# Refining a minibinder against a haloarchaeal NUDIX protein

The starting design is a 67-residue minibinder with three helices and a long loop between the second and third. Modelling cannot place it reliably on its target, a NUDIX domain-containing protein from Halobacteriales.

Target sequence: MIAVSPDYCPDCGSDLSTTDFEGRDRDYCPSCERTWWRQSVPTTSVTVREADRVLLIQRSAGRDAGRWDLPAGHPEHDEPAREAVARELREETGLAVAPHDLDLVGTVLSEGPRANYRSINYRTDRAATDGEVTAGSDAADARFVPVESVRAGDVDVRNLGRLRLRDSGVLE

Starting design: MNEELLEELSKFSRESVERLLKGAKDDYEDGFYSYEVPFKDEDGNPAPKKEALKLAIEEIEKYLASQ

This is the structural model for those sequences.
């Protein structure tokens, strides 16, 4: 199980071959007699609505620095997705939410050059959250933005964020 | 020209379309092809994502040039 195609066997460092397993090509280590299967990387997001506004964060770094997205992040390997969403929401925006107040609204697959990402998308209302919005140290900004501004294209939302907003009904 | 895409583009200001185009081009160059665009291959099936995004970029460019 691995997120990216390995250059060498992750267990022993030997060169890999390709084998046909159940009609698919798999990386194979002849020394370990083991196949290596690619899997998408899980990520989570949450759309927090307050009437006709939606909570967005501005990314501070990386290829999409300065662009907007939903509060989002990766669950730890042993962390339930709802708990990851609640944790990321607090870390990025200061808002607290109980995991059971999060509604699963969809999933999307986002394909990248090294890895594919599977975003598990939740929604909740501002009324179900506690606290005041404060951008976390990892975000350049965090604020509620008019839904109409997002729909008009007036907010520069990165593509994965647009896919997430479609799942939650903010975008069509 | 893809009528579905053109209809969607007409709902946005020129400035917003230019911003979407820049983002799409950056993503195409960087290998991020997961766009929901209404393009089909020569057999009528949904086009591969990379080709579909390339076609969408080209149609957006033509749209902007025609405005």
């Amino acid at each position: 199980m691995i997120a990216v195609s390995p250059d060498y066997c992750p267990d022993c460092g030997s060169d890999l071959s390709t084998t046909d397993f159940e009609g698919r090509d798999r990386d194979y280590c002849p020394s370990c007699e083991r196949t290596w299967w690619r899997q998408s990387v899980p990520t989570t997001s949450v759309t927090v609505r307050e009437a006709d506004r939606v909570l967005l964060i501005q990314r501070s770094a990386g290829r999409d620095a300065g662009r907007w997205d939903l509060p989002a992040g990766h669950p730890e390997h042993d962390e339930p997705a709802r708990e990851a969403v609640a944790r990321e929401l607090r870390e990025e925006t200061g808002l607290a939410v109980a995991p059971h107040d999060l509604d699963l609204v969809g999933t999307v697959l986002s394909e990248g050059p090294r890895a594919n990402y599977r975003s598990i998308n939740y929604r909740t209302d501002r009324a179900a959250t506690d606290g005041e919005v404060t951008a976390g140290s990892d975000a350049a900004d965090a604020r509620f933005v008019p839904v109409e501004s997002v729909r008009a294209g007036d907010v520069d939302v990165r593509n994965l964020g647009r896919l997430r907003l479609r799942d939650s009904g903010v975008l069509e | 020209m893809n009528e579905e895409l053109l209809e969607e583009l007409s709902k946005f200001s020129r400035e917003s379309v230019e911003r979407l185009l820049k983002g799409a081009k950056d993503d195409y160059e960087d290998g991020f092809y997961s766009y929901e665009v209404p393009f089909k291959d020569e057999d009528g099936n949904p086009a591969p994502k990379k080709e579909a995004l390339k076609l969408a970029i080209e149609e957006i460019e033509k749209y902007l040039a025609s405005q």

All structures and binding outcomes here are computed predictions, not measurements. Each round changes the best binder so far, the incumbent, and compares the result with it.

## Round 1: K11R, L20K, A24T and K49G

Together, K11R, L20K, A24T and K49G rank better than the start and become the incumbent. The binder now has a defined placement. On its second helix, K20 and T24 both hydrogen-bond to target N159, although K20 lies near the like-charged target R162. R11, on the first helix, grazes target R151 and A152, while G49, on the third, brushes target E111. Polar groups plausibly suit the amide of N159, but no single change can take the credit.

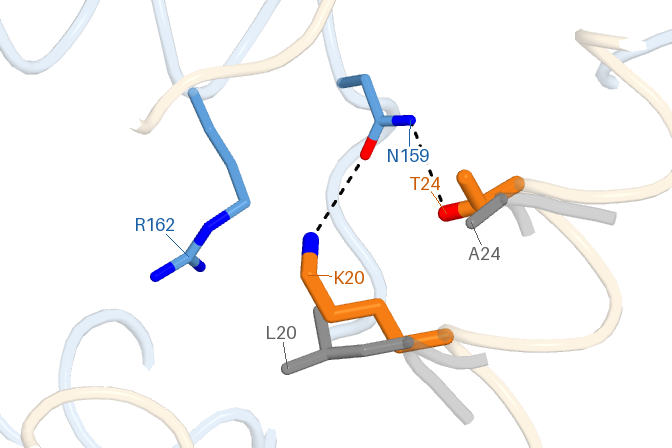
L20K and A24T beside target N159 and R162, with old side chains gray, new ones orange and target residues blue. Throughout, dashed lines are the polar contacts of just the one model drawn; a bond that most other predictions lack is treated as absent in the text.

## Round 2: G31L

G31L ranks far worse. The binder's loop glycine lightly touches target E111, G112 and P113, and with leucine the model finds no dependable pose. There may be too little room for a side chain.

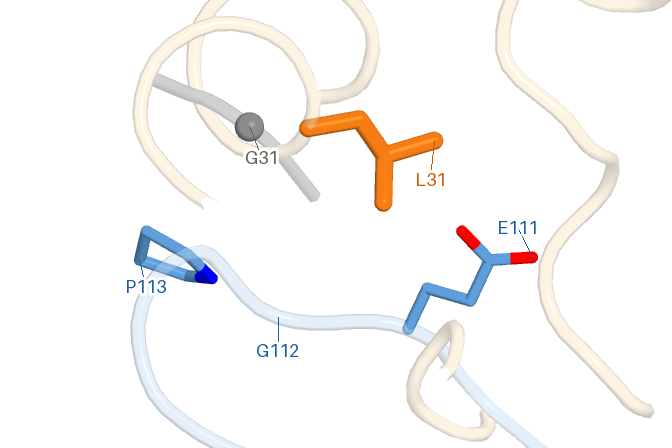
G31L laid onto the incumbent's pose, near target E111, G112 and P113.

## Round 3: S16H

S16H underperforms badly in silico. Serine on the second helix hydrogen-bonds to the backbone of target G153, whereas histidine leaves the placement uncertain. A small hydroxyl can approach a backbone closely, and the larger ring probably cannot fit the same way.

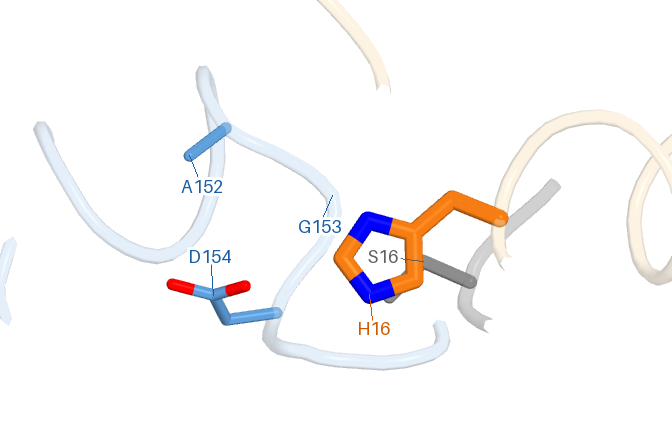
S16H with target A152, G153 and D154.

## Round 4: G31K

With G31K, the design ranks far worse. Glycine's light contact with target E111 through P113 gives way to an unresolved pose. Lysine is flexible and could in principle pair with E111, yet fares like leucine, suggesting that hydrophobicity was not the problem.

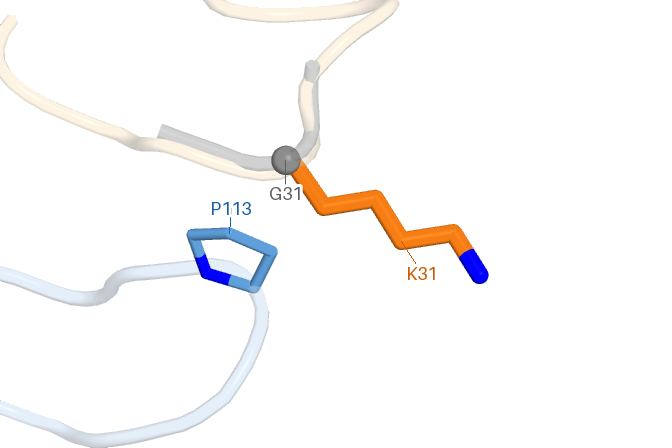
G31K overlaid on the incumbent's pose, beside target P113.

## Round 5: K20Y

K20Y also ranks far worse. Removing lysine ends the like-charge encounter with target R162, but removes its hydrogen bond to target N159 too, and no reliable complex emerges. The slender hydrogen-bond donor seems to suit this spot better than a rigid ring.

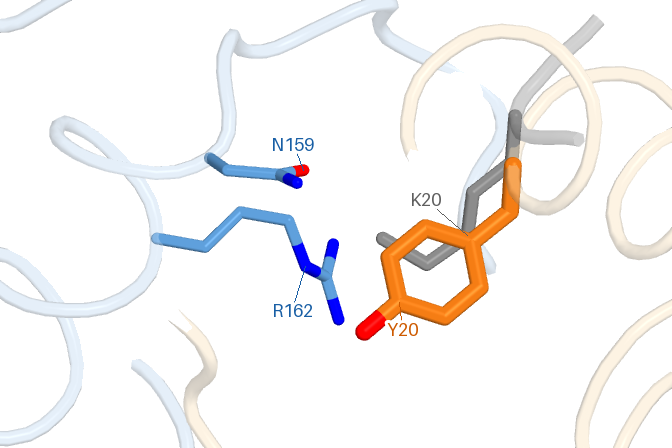
K20Y near target N159 and R162.

## Round 6: G31N

G31N substantially underperforms the incumbent. Asparagine can often adopt glycine-like backbone angles, yet here it leaves the binder without a settled position. Since hydrophobic, charged and neutral polar replacements all do poorly, the approach to target E111 through P113 probably needs glycine's tiny size or its full flexibility.

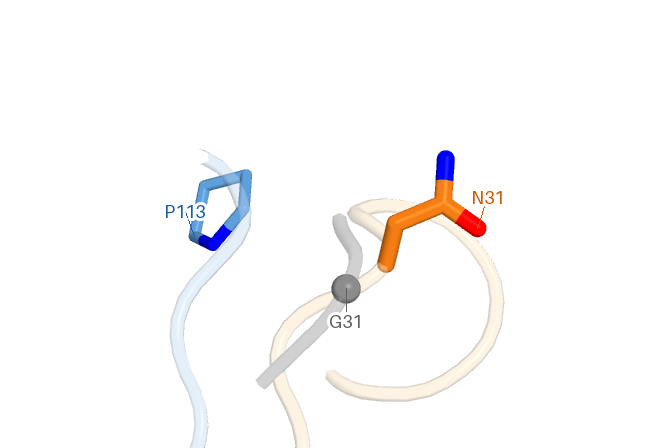
G31N next to target P113.

## Round 7: F32S

The F32S variant ranks far worse. In the binder's loop, phenylalanine rests against target R63, G112 and P113; with serine, the pose becomes doubtful. Aromatic faces pair well with arginine and proline, and serine is likely too small to cover that surface.

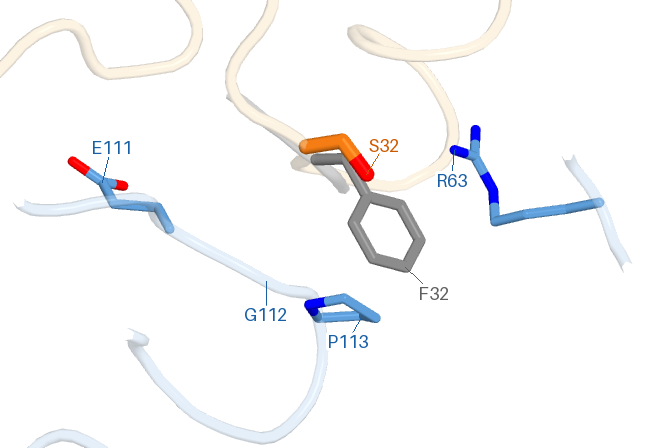
F32S superimposed on the incumbent's pose, with target R63, E111, G112 and P113.

## Round 8: F32D

F32D likewise ranks far worse. Aspartate might attract target R63, but it gives up the ring's contact with that residue, G112 and P113, and the model cannot dock it convincingly. Charge appears to be no substitute for a broad nonpolar face.

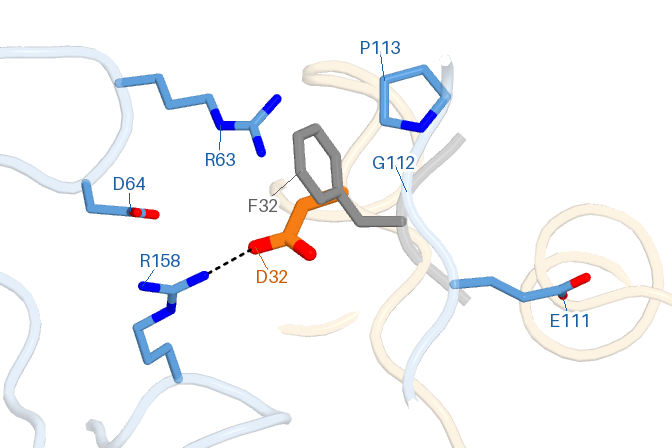
F32D among target R63, D64, E111, G112, P113 and R158.

## Round 9: Y35F

Y35F outperforms the incumbent by a wide margin in silico and is carried forward. This loop residue lies against target N159 both before and after, so the contacts do not explain the gain. Only a hydroxyl is removed, and one possibility is that it was shielded from water without a good hydrogen-bond partner.

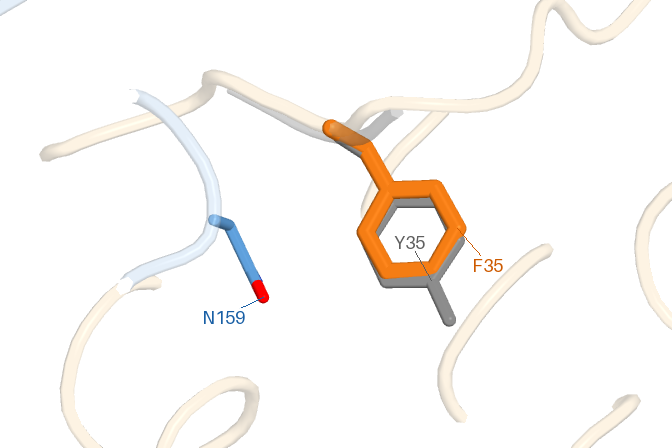
Y35F against target N159.

## Round 10: D26K

D26K ranks far better and joins the incumbent. Aspartate on the second helix only skims target R63, whereas lysine lies against it. Elsewhere, binder D27 gains a salt bridge to target R67, and binder E36 loses contact with target L163.

Charge alone would favor aspartate beside arginine. Lysine's long hydrocarbon stem may instead supply useful contact, perhaps while helping its neighbor D27 settle into place.

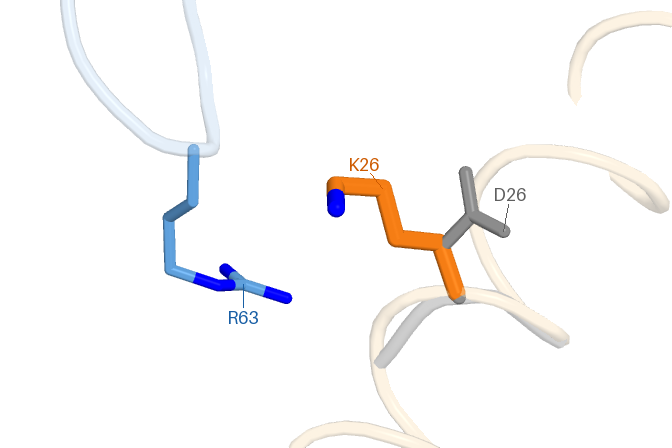
D26K alongside target R63.

## Round 11: K26F

K26F ranks far worse. Lysine's contact with target R63 is replaced by an uncertain placement. Hydrocarbon surface alone seems insufficient here, so flexibility or the charged tip may matter too.

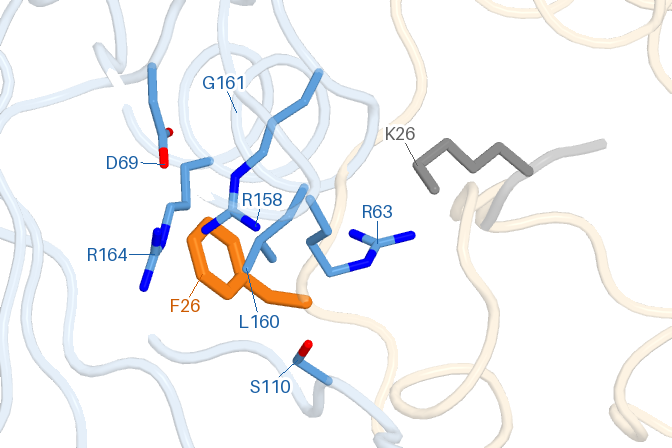
K26F laid onto the incumbent's pose, with target R63, D69, S110, R158, L160, G161 and R164.

## Round 12: F32K

In silico, F32K underperforms heavily. The ring's contacts with target R63, G112 and P113 disappear along with any trustworthy pose. Lysine may be repelled by R63, but what it shares with serine and aspartate is the lack of a flat aromatic face, the likelier explanation.

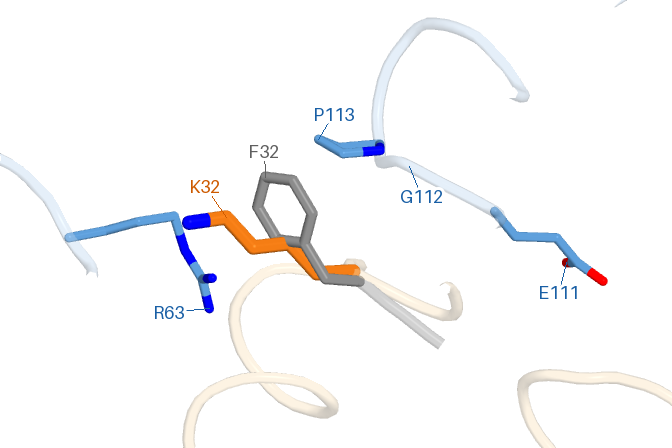
F32K overlaid on the incumbent's pose, near target R63, E111, G112 and P113.

## Round 13: F35Q

F35Q leaves the design ranking far worse. Glutamine could hydrogen-bond to target N159, against which the phenylalanine rests, but the binder no longer docks reliably. Taken with Y35F, this suggests that the position favors a ring without a polar tip.

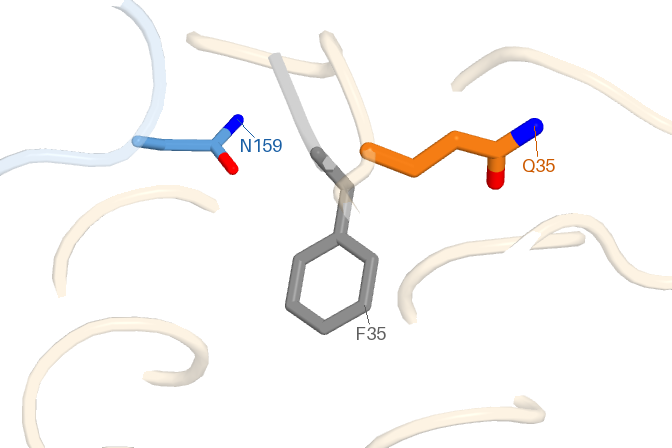
F35Q beside target N159.

## Round 14: V37L

V37L ranks far worse. Valine in the binder's loop just reaches target R166, and leucine makes fuller contact. Binder E8 and E36 also gain salt bridges to R166, and binder D27 a hydrogen bond to target N159.

However, binder R11 loses contact with target R151, binder F12 with target R162, and binder R19 loses its salt bridge to target D156. The larger side chain may shift the binder, trading away more valuable interactions than it adds.

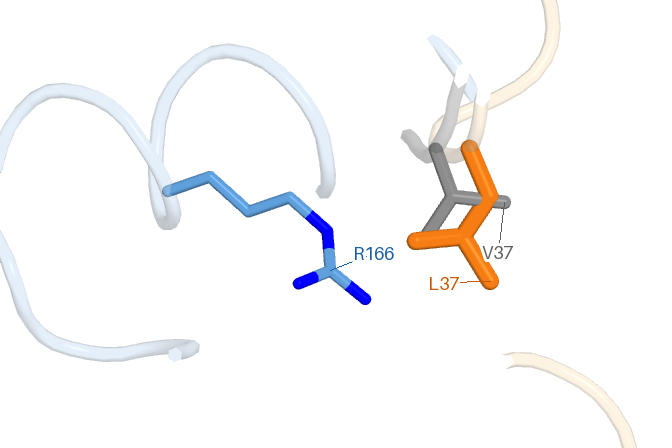
V37L next to target R166.

## Round 15: S34L

S34L underperforms the incumbent in silico. The loop serine hydrogen-bonds to target S110 and rests on L160. Leucine gives up that bond, contacts target V108, S110, L160 and L163, and makes a backbone hydrogen bond to N159. Binder E8 and E36 gain salt bridges to target R166, and E36 a backbone hydrogen bond to N159.

Meanwhile, binder R11 and F12 again part from target R151 and R162, and binder K20 loses its bond to N159. Filling this hydrophobic patch seems to cost too much elsewhere.

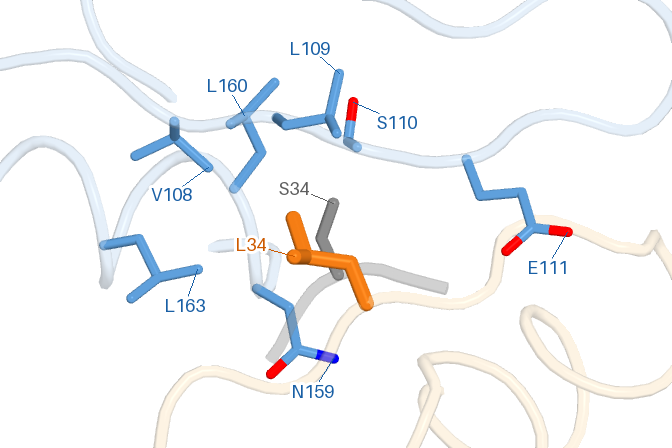
S34L among target V108, L109, S110, E111, N159, L160 and L163.

## Round 16: K26Y

K26Y ranks far worse. Lysine lies along target R63, but tyrosine, like phenylalanine, yields no credible placement. A polar tip does not rescue the ring, which points to bulk, rigidity or the missing positive charge.

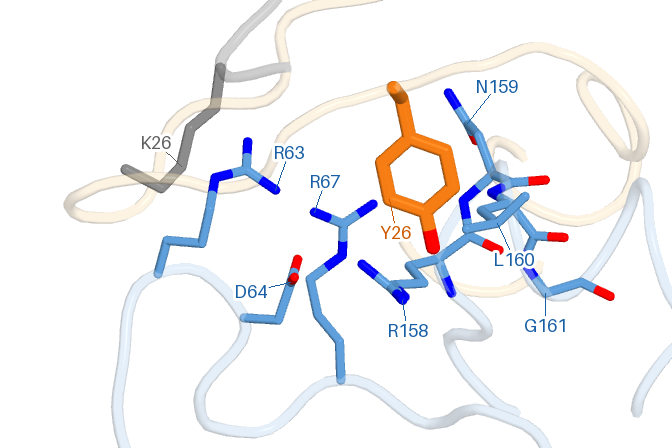
K26Y superimposed on the incumbent's pose, with target R63, D64, R67, R158, N159, L160 and G161.

## Round 17: E8K

The charge reversal E8K ranks worse. Glutamate on the first helix forms a salt bridge with target R162; lysine instead hydrogen-bonds to the backbone of target E172. Binder D27 gains a hydrogen bond to target N159, but binder R11 and F12 lose their contacts with target R151 and R162. The salt bridge probably helps hold this end of the binder down.

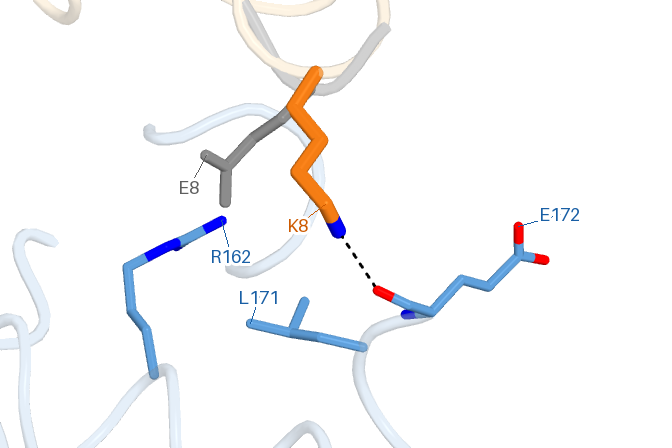
E8K with target R162, L171 and E172.

## Round 18: D30H

D30H ranks far worse. Aspartate on the second helix both touches target R63 and forms a salt bridge with it, while histidine leaves the pose undetermined. Being bulkier and mostly neutral, histidine presumably cannot reproduce that pairing.

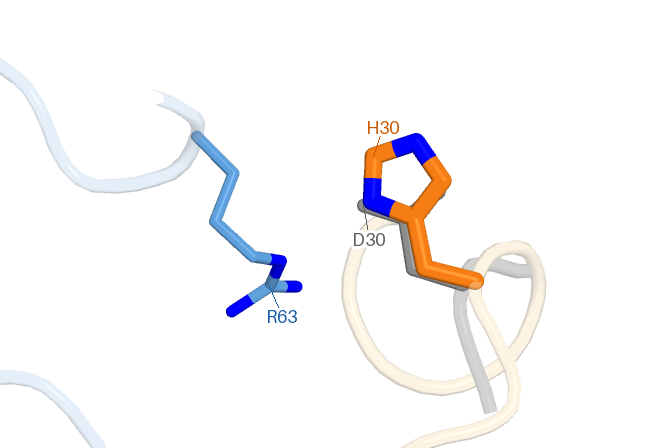
D30H laid onto the incumbent's pose, beside target R63.

## What this target wants from a binder

The best design comes from round 10 and carries K11R, L20K, A24T, K49G, Y35F and D26K. It ranks far better than the start, and its interface is predicted with confidence.

Final design: MNEELLEELSRFSRESVERKLKGTKKDYEDGFYSFEVPFKDEDGNPAPGKEALKLAIEEIEKYLASQ

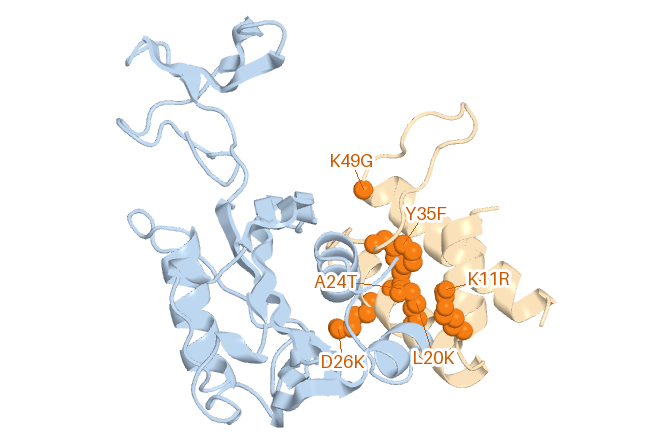
The final complex, with the target pale blue, the binder pale orange and side chains that differ from the start as orange spheres.

The predictions favor acidic binder residues facing the target's arginines: E8 and E36 at R162, E4 at R166, D30 at R63, and D27 at R63 and R67. Only E8 and D30 were varied, so the others rest on modelled contacts alone. Position 26 is an exception, where lysine outranks aspartate and both aromatics tried.

Along the binder's second helix, they favor polar side chains: a small S16 at the backbone of target G153, R19 paired with target D156, and K20 and T24 bonding to target N159. In the long loop, they favor glycine at 31, phenylalanine at 32 against target R63, G112 and P113, serine at 34 by target S110, and phenylalanine at 35 against N159. Binder Y33 and G49 add backbone hydrogen bonds to target E111.

The predictions argue against a side chain at 31, losing the ring at 32 or 35, rings at 16, 20, 26 or 30, and leucine at 34 or 37. They also disfavor new contacts that come at the expense of binder R11 and F12 against target R151 and R162, since every variant seen to make that trade ranks worse.